A nanobody against a Frankia recombinase-family protein

The site posed a mixed chemical problem: a binder had to cover leucines, isoleucines and alanines spread over helices and loops, while accommodating the aspartate, lysine and histidine among them. The target was a resolvase/invertase-type recombinase catalytic domain-containing protein from Frankia, possibly represented by just one domain. All structures and binding outcomes here were computed, and none was measured.

Target: MTTARSAAFGYIAVQHADEAEIEQFHDELMAYAKDHTLAIVEIYVDRRIIPGSLLRPGLDILISSLKEYDSARVLVPTADHLSPADSVRTAILAHLTALRAVVVVTA

Starting nanobody: EVQLVESGGGLVQAGGSLRLFCAASGFTFSDYAMAWLRQAPGKRREWVALILENGQGVYADSVKDRFTISRDNAKNTVSLQMNSLKPEDTAIYFCARGWLSPDGLWGQGTQVTVSS

Predicted structure:
Amino acid sequence: MTTARSAAFGYIAVQHADEAEIEQFHDELMAYAKDHTLAIVEIYVDRRIIPGSLLRPGLDILISSLKEYDSARVLVPTADHLSPADSVRTAILAHLTALRAVVVVTA
Amino acid sequence: EVQLVESGGGLVQAGGSLRLFCAASGFTFSDYAMAWLRQAPGKRREWVALILENGQGVYADSVKDRFTISRDNAKNTVSLQMNSLKPEDTAIYFCARGWLSPDGLWGQGTQVTVSS
């Protein structure tokens, strides 16, 4: 019987749709999850993020998925993926924390 | 059918106050964060405030300490108290559910005009 892994979600947000960069971030999150015995449920990606904008459809889906879990980890490559704008990052962190998610910066 | 109906806009002099309301229906209101966004003529839509499911409010820097977002889960409403209004606050204000733009919104918006 396999030991149950803790659930994790990945989140990647980029200002340009550079698919090679996204693939690299994806691989980094997968490697982190493997190294820390985390079961990746899904990695969500928001492309063409405008700093200071609230528009993040991938994050919206991630948040909906998190509501099905008592607690989960949210892996991001760097804090800039939550936003380079401090006020938006604060809003994202507040929302994730209120859903009992643990945010992990993997880089 | 999800509906968001904004109200409470109007004309006000700089330094004045207004309170906006958003009536929500068609979904389990208490399960979702709610937001206010605004769009001035010729400008991009920008976020103003977010209120979490637990009632915690978070604000854009431009309105911090002047605006207060609140929700009443019993009435399925979200409100925005706007104090110390400036001409730069002139915009159509939209209510939104979650982390979506006005393109995914269900409201018509309410006009706020702040004159000198």
């Amino acid at each position: 019987m396999t030991t149950a892994r803790s659930a994790a979600f990945g989140y990647i947000a980029v200002q340009h749709a550079d698919e090679a960069e996204i693939e690299q971030f994806h691989d980094e999150l997968m490697a982190y999850a493997k190294d820390h015995t985390l079961a990746i449920v899904e990695i969500y990606v928001d492309r063409r993020i405008i700093p200071g904008s609230l528009l993040r459809p991938g994050l919206d889906i991630l948040i909906s998925s998190l509501k099905e879990y008592d607690s989960a980890r949210v892996l991001v490559p760097t804090a800039d993926h939550l936003s380079p704008a401090d006020s938006v990052r604060t809003a994202i962190l507040a929302h994730l924390t209120a859903l009992r998610a643990v945010v992990v910066v993997t880089a | 059918e999800v509906q968001l109906v904004e109200s409470g806009g109007g004309l006000v002099q700089a330094g004045g106050s207004l309170r906006l309301f958003c009536a929500a229906s068609g979904f389990t209101f208490s399960d979702y964060a709610m937001a206010w966004l605004r769009q001035a003529p010729g400008k991009r839509r920008e976020w103003v405030a977010l209120i979490l499911e637990n009632g915690q409010g978070v604000y854009a820097d431009s309105v911090k300490d002047r605006f207060t977002i609140s929700r009443d889960n019993a009435k399925n409403t979200v409100s925005l108290q706007m104090n110390s209004l400036k001409p730069e606050d002139t915009a159509i204000y939209f209510c939104a559910r979650g982390w979506l733009s006005p393109d995914g919104l269900w409201g018509q918006g309410t006009q706020v005009t702040v004159s000198s």

Numbering runs sequentially along each chain, without an antibody numbering scheme. Residues belong to the binder unless marked as the target's.

In the starting model, W99 of CDR3 lay among target L54, L59, D60, I63, A91, I92 and H95. It hydrogen-bonded to target H95 and, through its backbone, to target R56 and D60. From CDR2, L52 rested on target A94 and H95, and E53 paired with target K67. Framework W47 covered target L54, S87 and V88. Each mutant was compared with the parent, the best design up to that point.

Mutant 1. Y59F removed the hydroxyl from a CDR2 tyrosine that only grazed target S87. Modelled against the target, the variant showed essentially no change in affinity and was not kept. F59 made no lasting contact, although W47 gained one with target A91. The hydroxyl appeared dispensable.

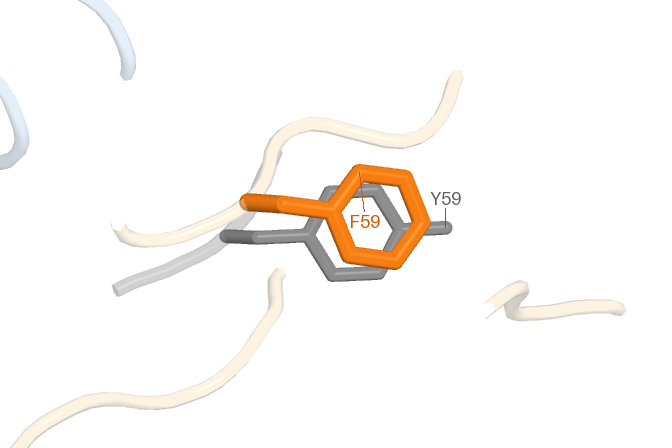
Y59F, with the old side chain in gray and the new in orange; target residues, blue in these close-ups, are too distant to be drawn. The close-ups each come from a single predicted structure, whose polar contacts are dashed; some don't hold up in repeat predictions, and the text doesn't count them.

Mutant 2. W99F+L100K changed the central tryptophan and its CDR3 neighbour, which lay against target P57 and D60. The predicted interaction lost strength against the parent. No reliable bound arrangement emerged. Phenylalanine is smaller than tryptophan and lacks its ring NH, while lysine puts charge in place of a hydrocarbon contact, so either edit could have been responsible.

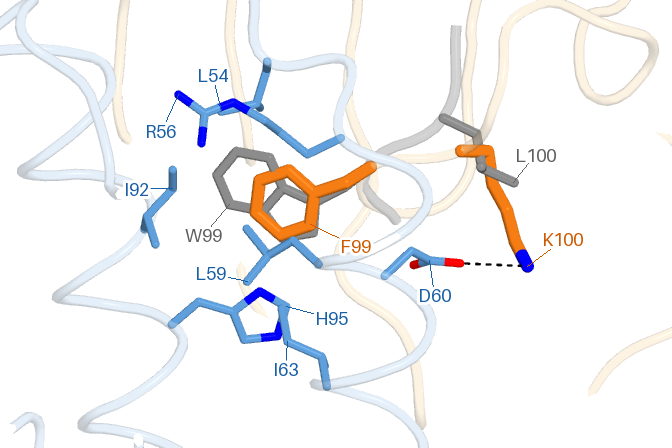
W99F+L100K with target L54, R56, L59, D60, I63, I92 and H95.

Mutant 3. L52S+W99Y replaced the leucine on target A94 and H95, along with the tryptophan reaching from target L54 to H95. This binder was predicted to bind far more weakly than the parent. It could not be placed with confidence. Both edits shrank nonpolar side chains and added hydroxyls, which probably left the hydrophobic surface poorly covered.

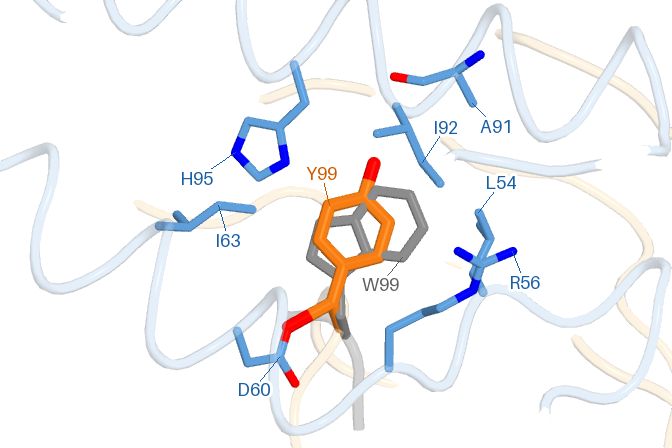
W99Y with target L54, R56, D60, I63, A91, I92 and H95.

Mutant 4. V58L+P102R altered a CDR2 valine on target T90 and A91 and a CDR3 proline with no stable target contact. With these edits introduced, predicted affinity rose, and the mutant became the parent. L58 lay on target A91 and A94, while R102 found no steady partner. L37 gained packing on target L54; W99 stopped packing on target H95, as did S101 on target L55. Leucine's longer reach may have suited the small alanines, but removing proline could also have relaxed CDR3, and neither edit was tested alone.

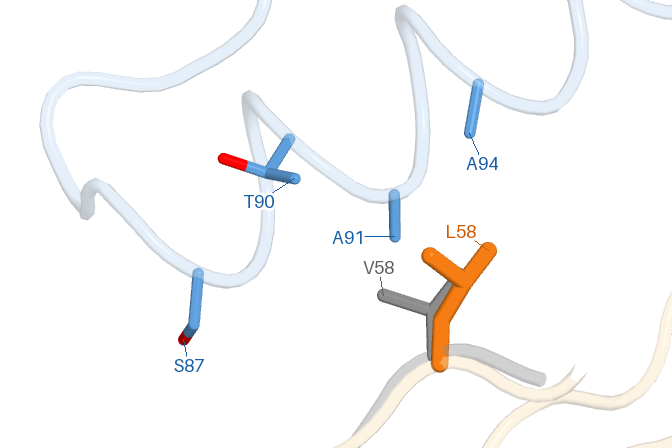
V58L with target S87, T90, A91 and A94.

Mutant 5. A35E+R102I changed a CDR1 alanine that brushed target L54 and the arginine, which had no regular partner. The variant showed a computed loss in affinity. I102 packed on target L55 and E35 stayed marginal to target L54. However, L37 lost target L54, and W99 lost packing on target R56 and L59. A carboxylate beside a leucine may have been costly, as may removal of the arginine.

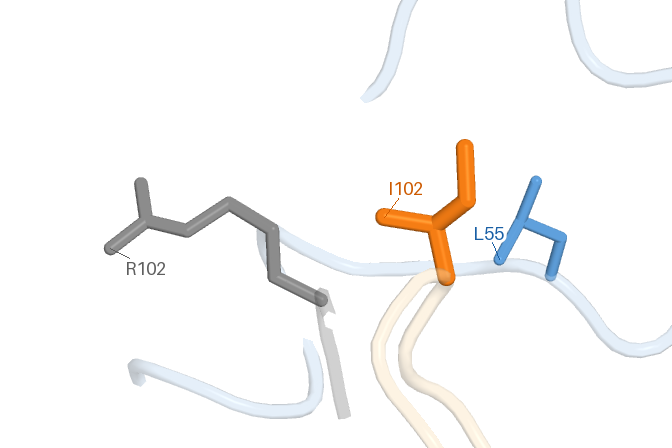
R102I with target L55, the old binder laid onto the new pose.

Mutant 6. A35I alone enlarged the same alanine at the edge of target L54. The modelled interaction was weaker than the parent's. I35 did pack on that leucine, and W99 regained packing on target H95, but E53 lost its own packing there. Extra bulk may have shifted the neighbouring loops, which would fit both substitutions tried at position 35.

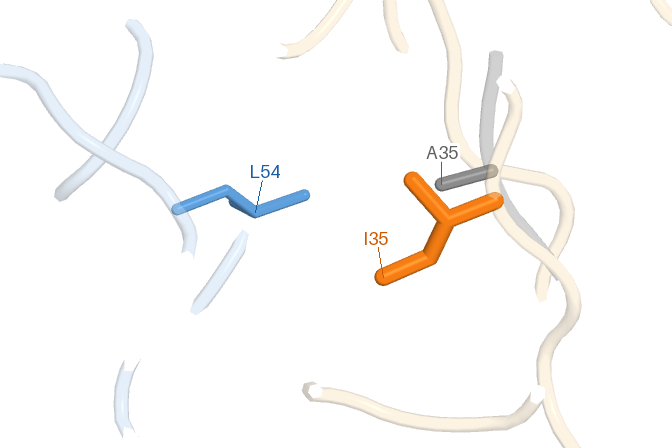
A35I with target L54.

Mutant 7. E53T+L58I replaced the leucine on target A91 and A94 and the glutamate that salt-bridged target K67 and hydrogen-bonded to target H95. On evaluation, this binder was expected to bind much more weakly than the parent. I58 retained both alanines, but T53 had no persistent contact. W99 also lost its packing on target R56 and its backbone bond to target D60. Short, neutral threonine seemed the likelier cause, though isoleucine's different branching may have contributed.

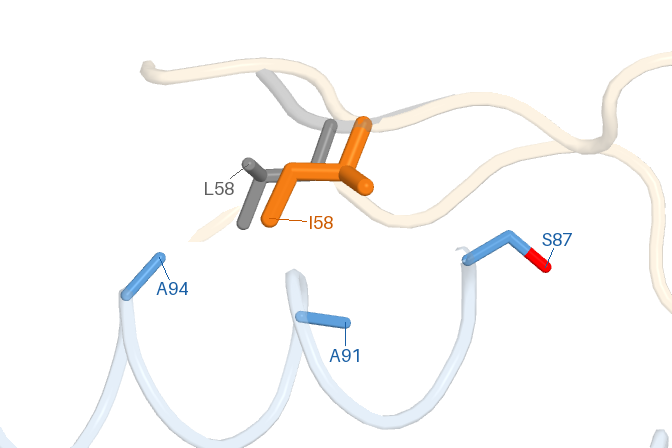
L58I with target S87, A91 and A94.

Mutant 8. L52S+L58F changed the CDR2 leucines that together covered target A91, A94 and H95. With this pair introduced, predicted affinity fell steeply. No dependable complex was obtained. Serine may have been too small and polar, or phenylalanine too bulky against the helix; their effects could not be separated.

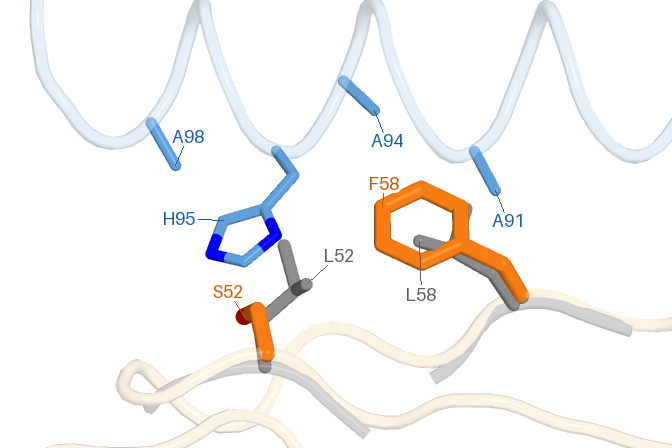
L52S+L58F with target A91, A94, H95 and A98.

Mutant 9. L52H put an imidazole in place of the leucine on target A94 and H95. Modelled against the target, the variant showed a large loss in affinity. Its placement was uncertain. This single edit isolated position 52 and, consistent with both serine-containing mutants, suggested that this patch preferred an aliphatic side chain to a polar one.

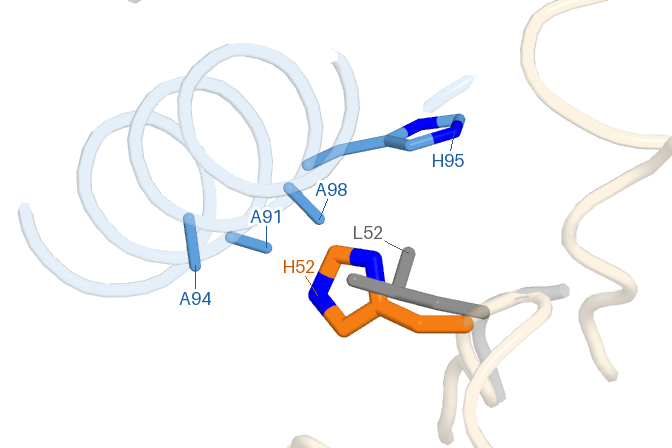
L52H with target A91, A94, H95 and A98.

Mutant 10. R102F exchanged the arginine, which held no steady target contact, for an aromatic ring. The predicted interaction lost strength relative to the parent. F102 made no stable contact either, so the contacts did not explain the result. Together with mutant 5, it hinted that a hydrophobic residue suited this position less than arginine did.

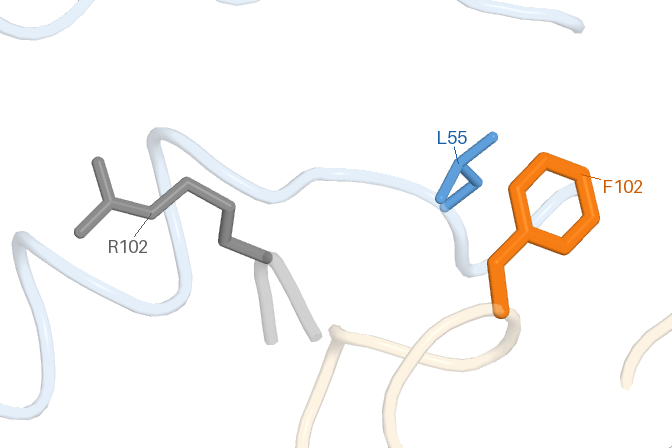
R102F with target L55, the old binder laid onto the new pose.

Mutant 11. Y59G removed the whole side chain that skimmed target S87. This binder was computed to bind about as strongly as the parent, which was retained. G59 remained just within reach of target S87. The ring, like its hydroxyl, apparently contributed little.

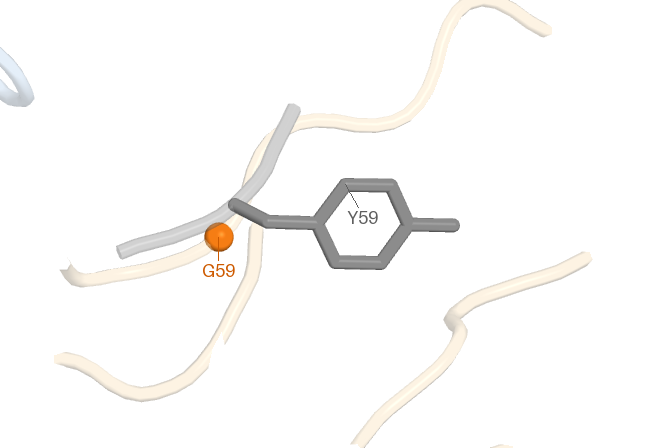
Y59G, with no target residue near enough to be drawn.

Mutant 12. L50Y+L100Y enlarged two leucines. In the parent's model, L50 of CDR2 lightly touched target A91, and L100 grazed target L54 and L55. With both tyrosines introduced, expected affinity dropped sharply. The model settled on no convincing pose. Crowding was a plausible cause, since lightly contacting residues need not have room to grow, but neither edit could be singled out.

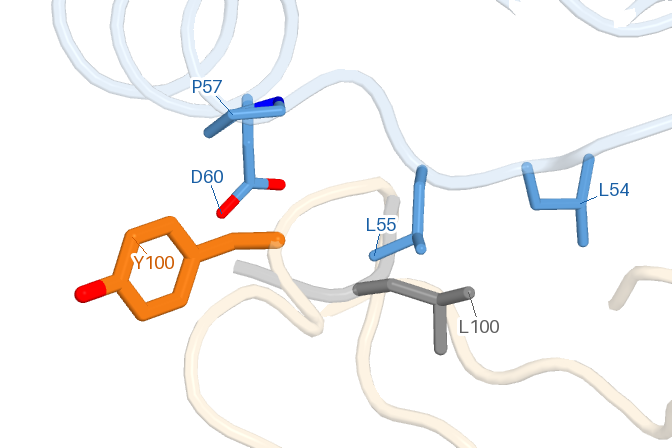
L100Y with target L54, L55, P57 and D60.

Mutant 13. L50D+S101T changed the leucine bordering target A91 and a CDR3 serine that no longer held a target contact. The variant showed a large predicted loss in affinity. No trustworthy binding geometry was found. Burying aspartate near a nonpolar surface could have been expensive, and threonine's branching could have disturbed CDR3.

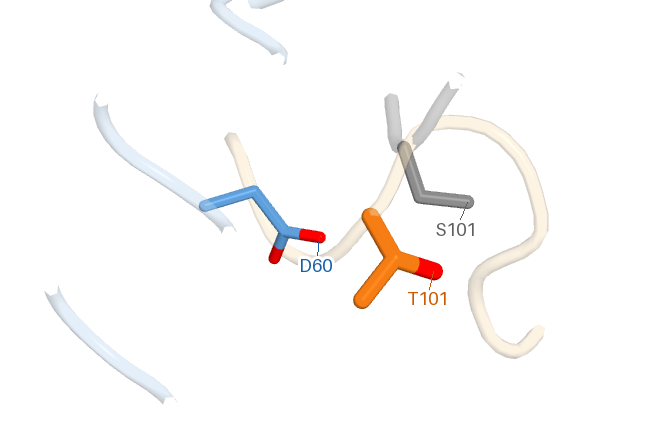
S101T with target D60.

Mutant 14. L58M+S101I replaced the leucine on target A91 and A94 and the same unengaged serine. The computed interaction was far weaker than the parent's. M58 kept both alanine contacts and I101 just reached target L55, but W99 lost packing on target R56 and D60. A branched residue at 101 may have displaced the tryptophan, in keeping with mutant 13, although methionine's share was unknown.

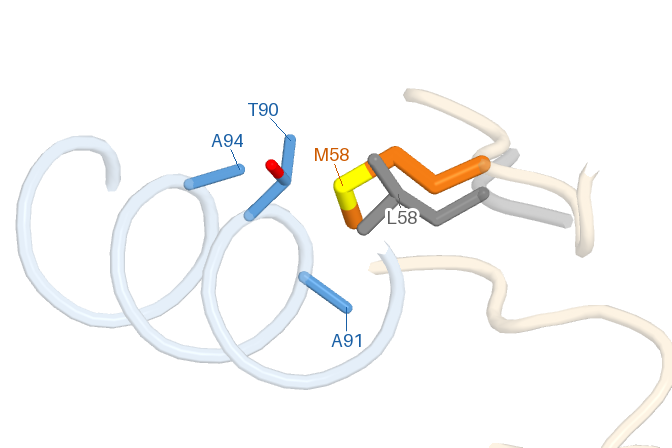
L58M with target T90, A91 and A94.

Mutant 15. Y59D placed a negative charge where tyrosine had brushed target S87. On evaluation, this binder was predicted to roughly match the parent in strength, and it was not adopted. D59 had no consistent target contact, and its carboxylate probably stayed in solvent.

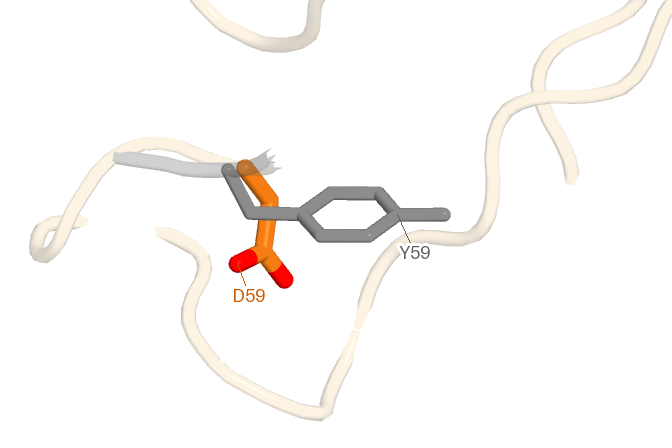
Y59D, with no target residue close enough to appear.

Mutant 16. D103N neutralized a CDR3 aspartate that made no steady contact with the target. With the amide introduced, modelled affinity rose, and this mutant became the parent. N103 also lacked a stable partner, so direct contacts offered no explanation. Removing the charge might have eased repulsion from target D60 or changed the loop's preferred shape.

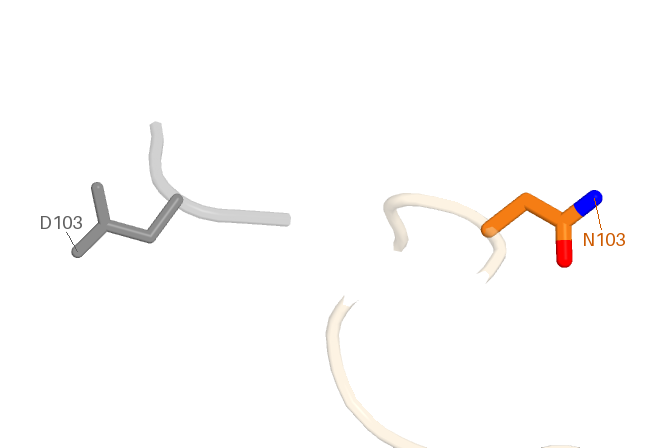
D103N, with the old binder laid onto the new pose and no target residue near enough to be drawn.

Mutant 17. Y59K put a positive charge in place of the tyrosine at the fringe of target S87. Modelled against the target, the variant showed a loss in affinity. K59 still only grazed that serine, while W99 lost packing on target I63. Since phenylalanine, glycine and aspartate had been tolerated on earlier parents, lysine's charge or length may have mattered, though no local contact showed how.

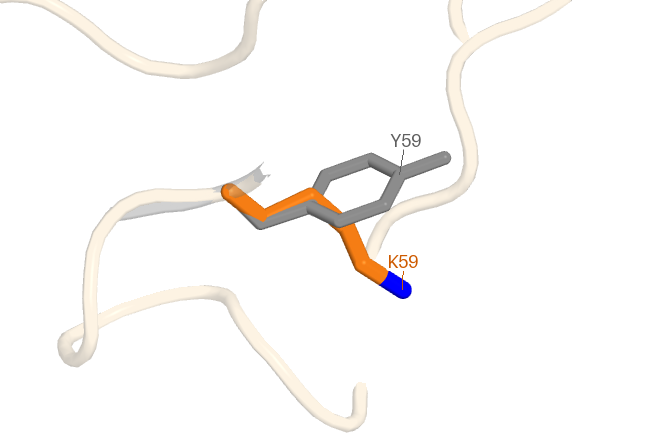
Y59K, with no target residue within drawing range.

The best design overall was mutant 16, carrying V58L+P102R+D103N. It was predicted to bind far better than the start, with moderate confidence in the interface. In its final model, R102 packed on target L55 and L100 on target P57 and D60.

Final nanobody: EVQLVESGGGLVQAGGSLRLFCAASGFTFSDYAMAWLRQAPGKRREWVALILENGQGLYADSVKDRFTISRDNAKNTVSLQMNSLKPEDTAIYFCARGWLSRNGLWGQGTQVTVSS

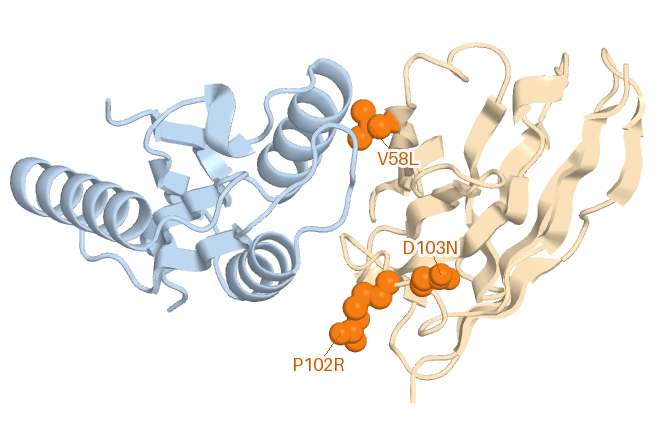
The final complex, with the target in pale blue, the binder in pale orange and side chains that differ from the start as orange spheres.

For this target, the predictions favored a large aromatic anchor, W99, between the target's L54–R56 loop and its helices, with hydrogen bonds to target R56, D60 and H95. They favored leucines at 52 and 58 over target A91, A94 and H95, and a long acidic side chain at 53 for target K67 and H95. Of these, only position 52 was tested by a single edit. W47 on target L54, S87 and V88, and the D31 backbone bond to target K67, persisted but were never varied.

Around this core, the predictions favored small residues at 35 and 101, leucines at 50 and 100, arginine at 102 and neutral asparagine at 103. They disfavored polar replacements at 52, isoleucine at 35, phenylalanine at 102 and lysine at the otherwise tolerant position 59. Paired edits also cautioned against shrinking W99, shortening E53, or adding bulk or charge at 50 and 100. An added hydrophobic contact was no guarantee of better predicted binding when existing contacts were lost alongside it.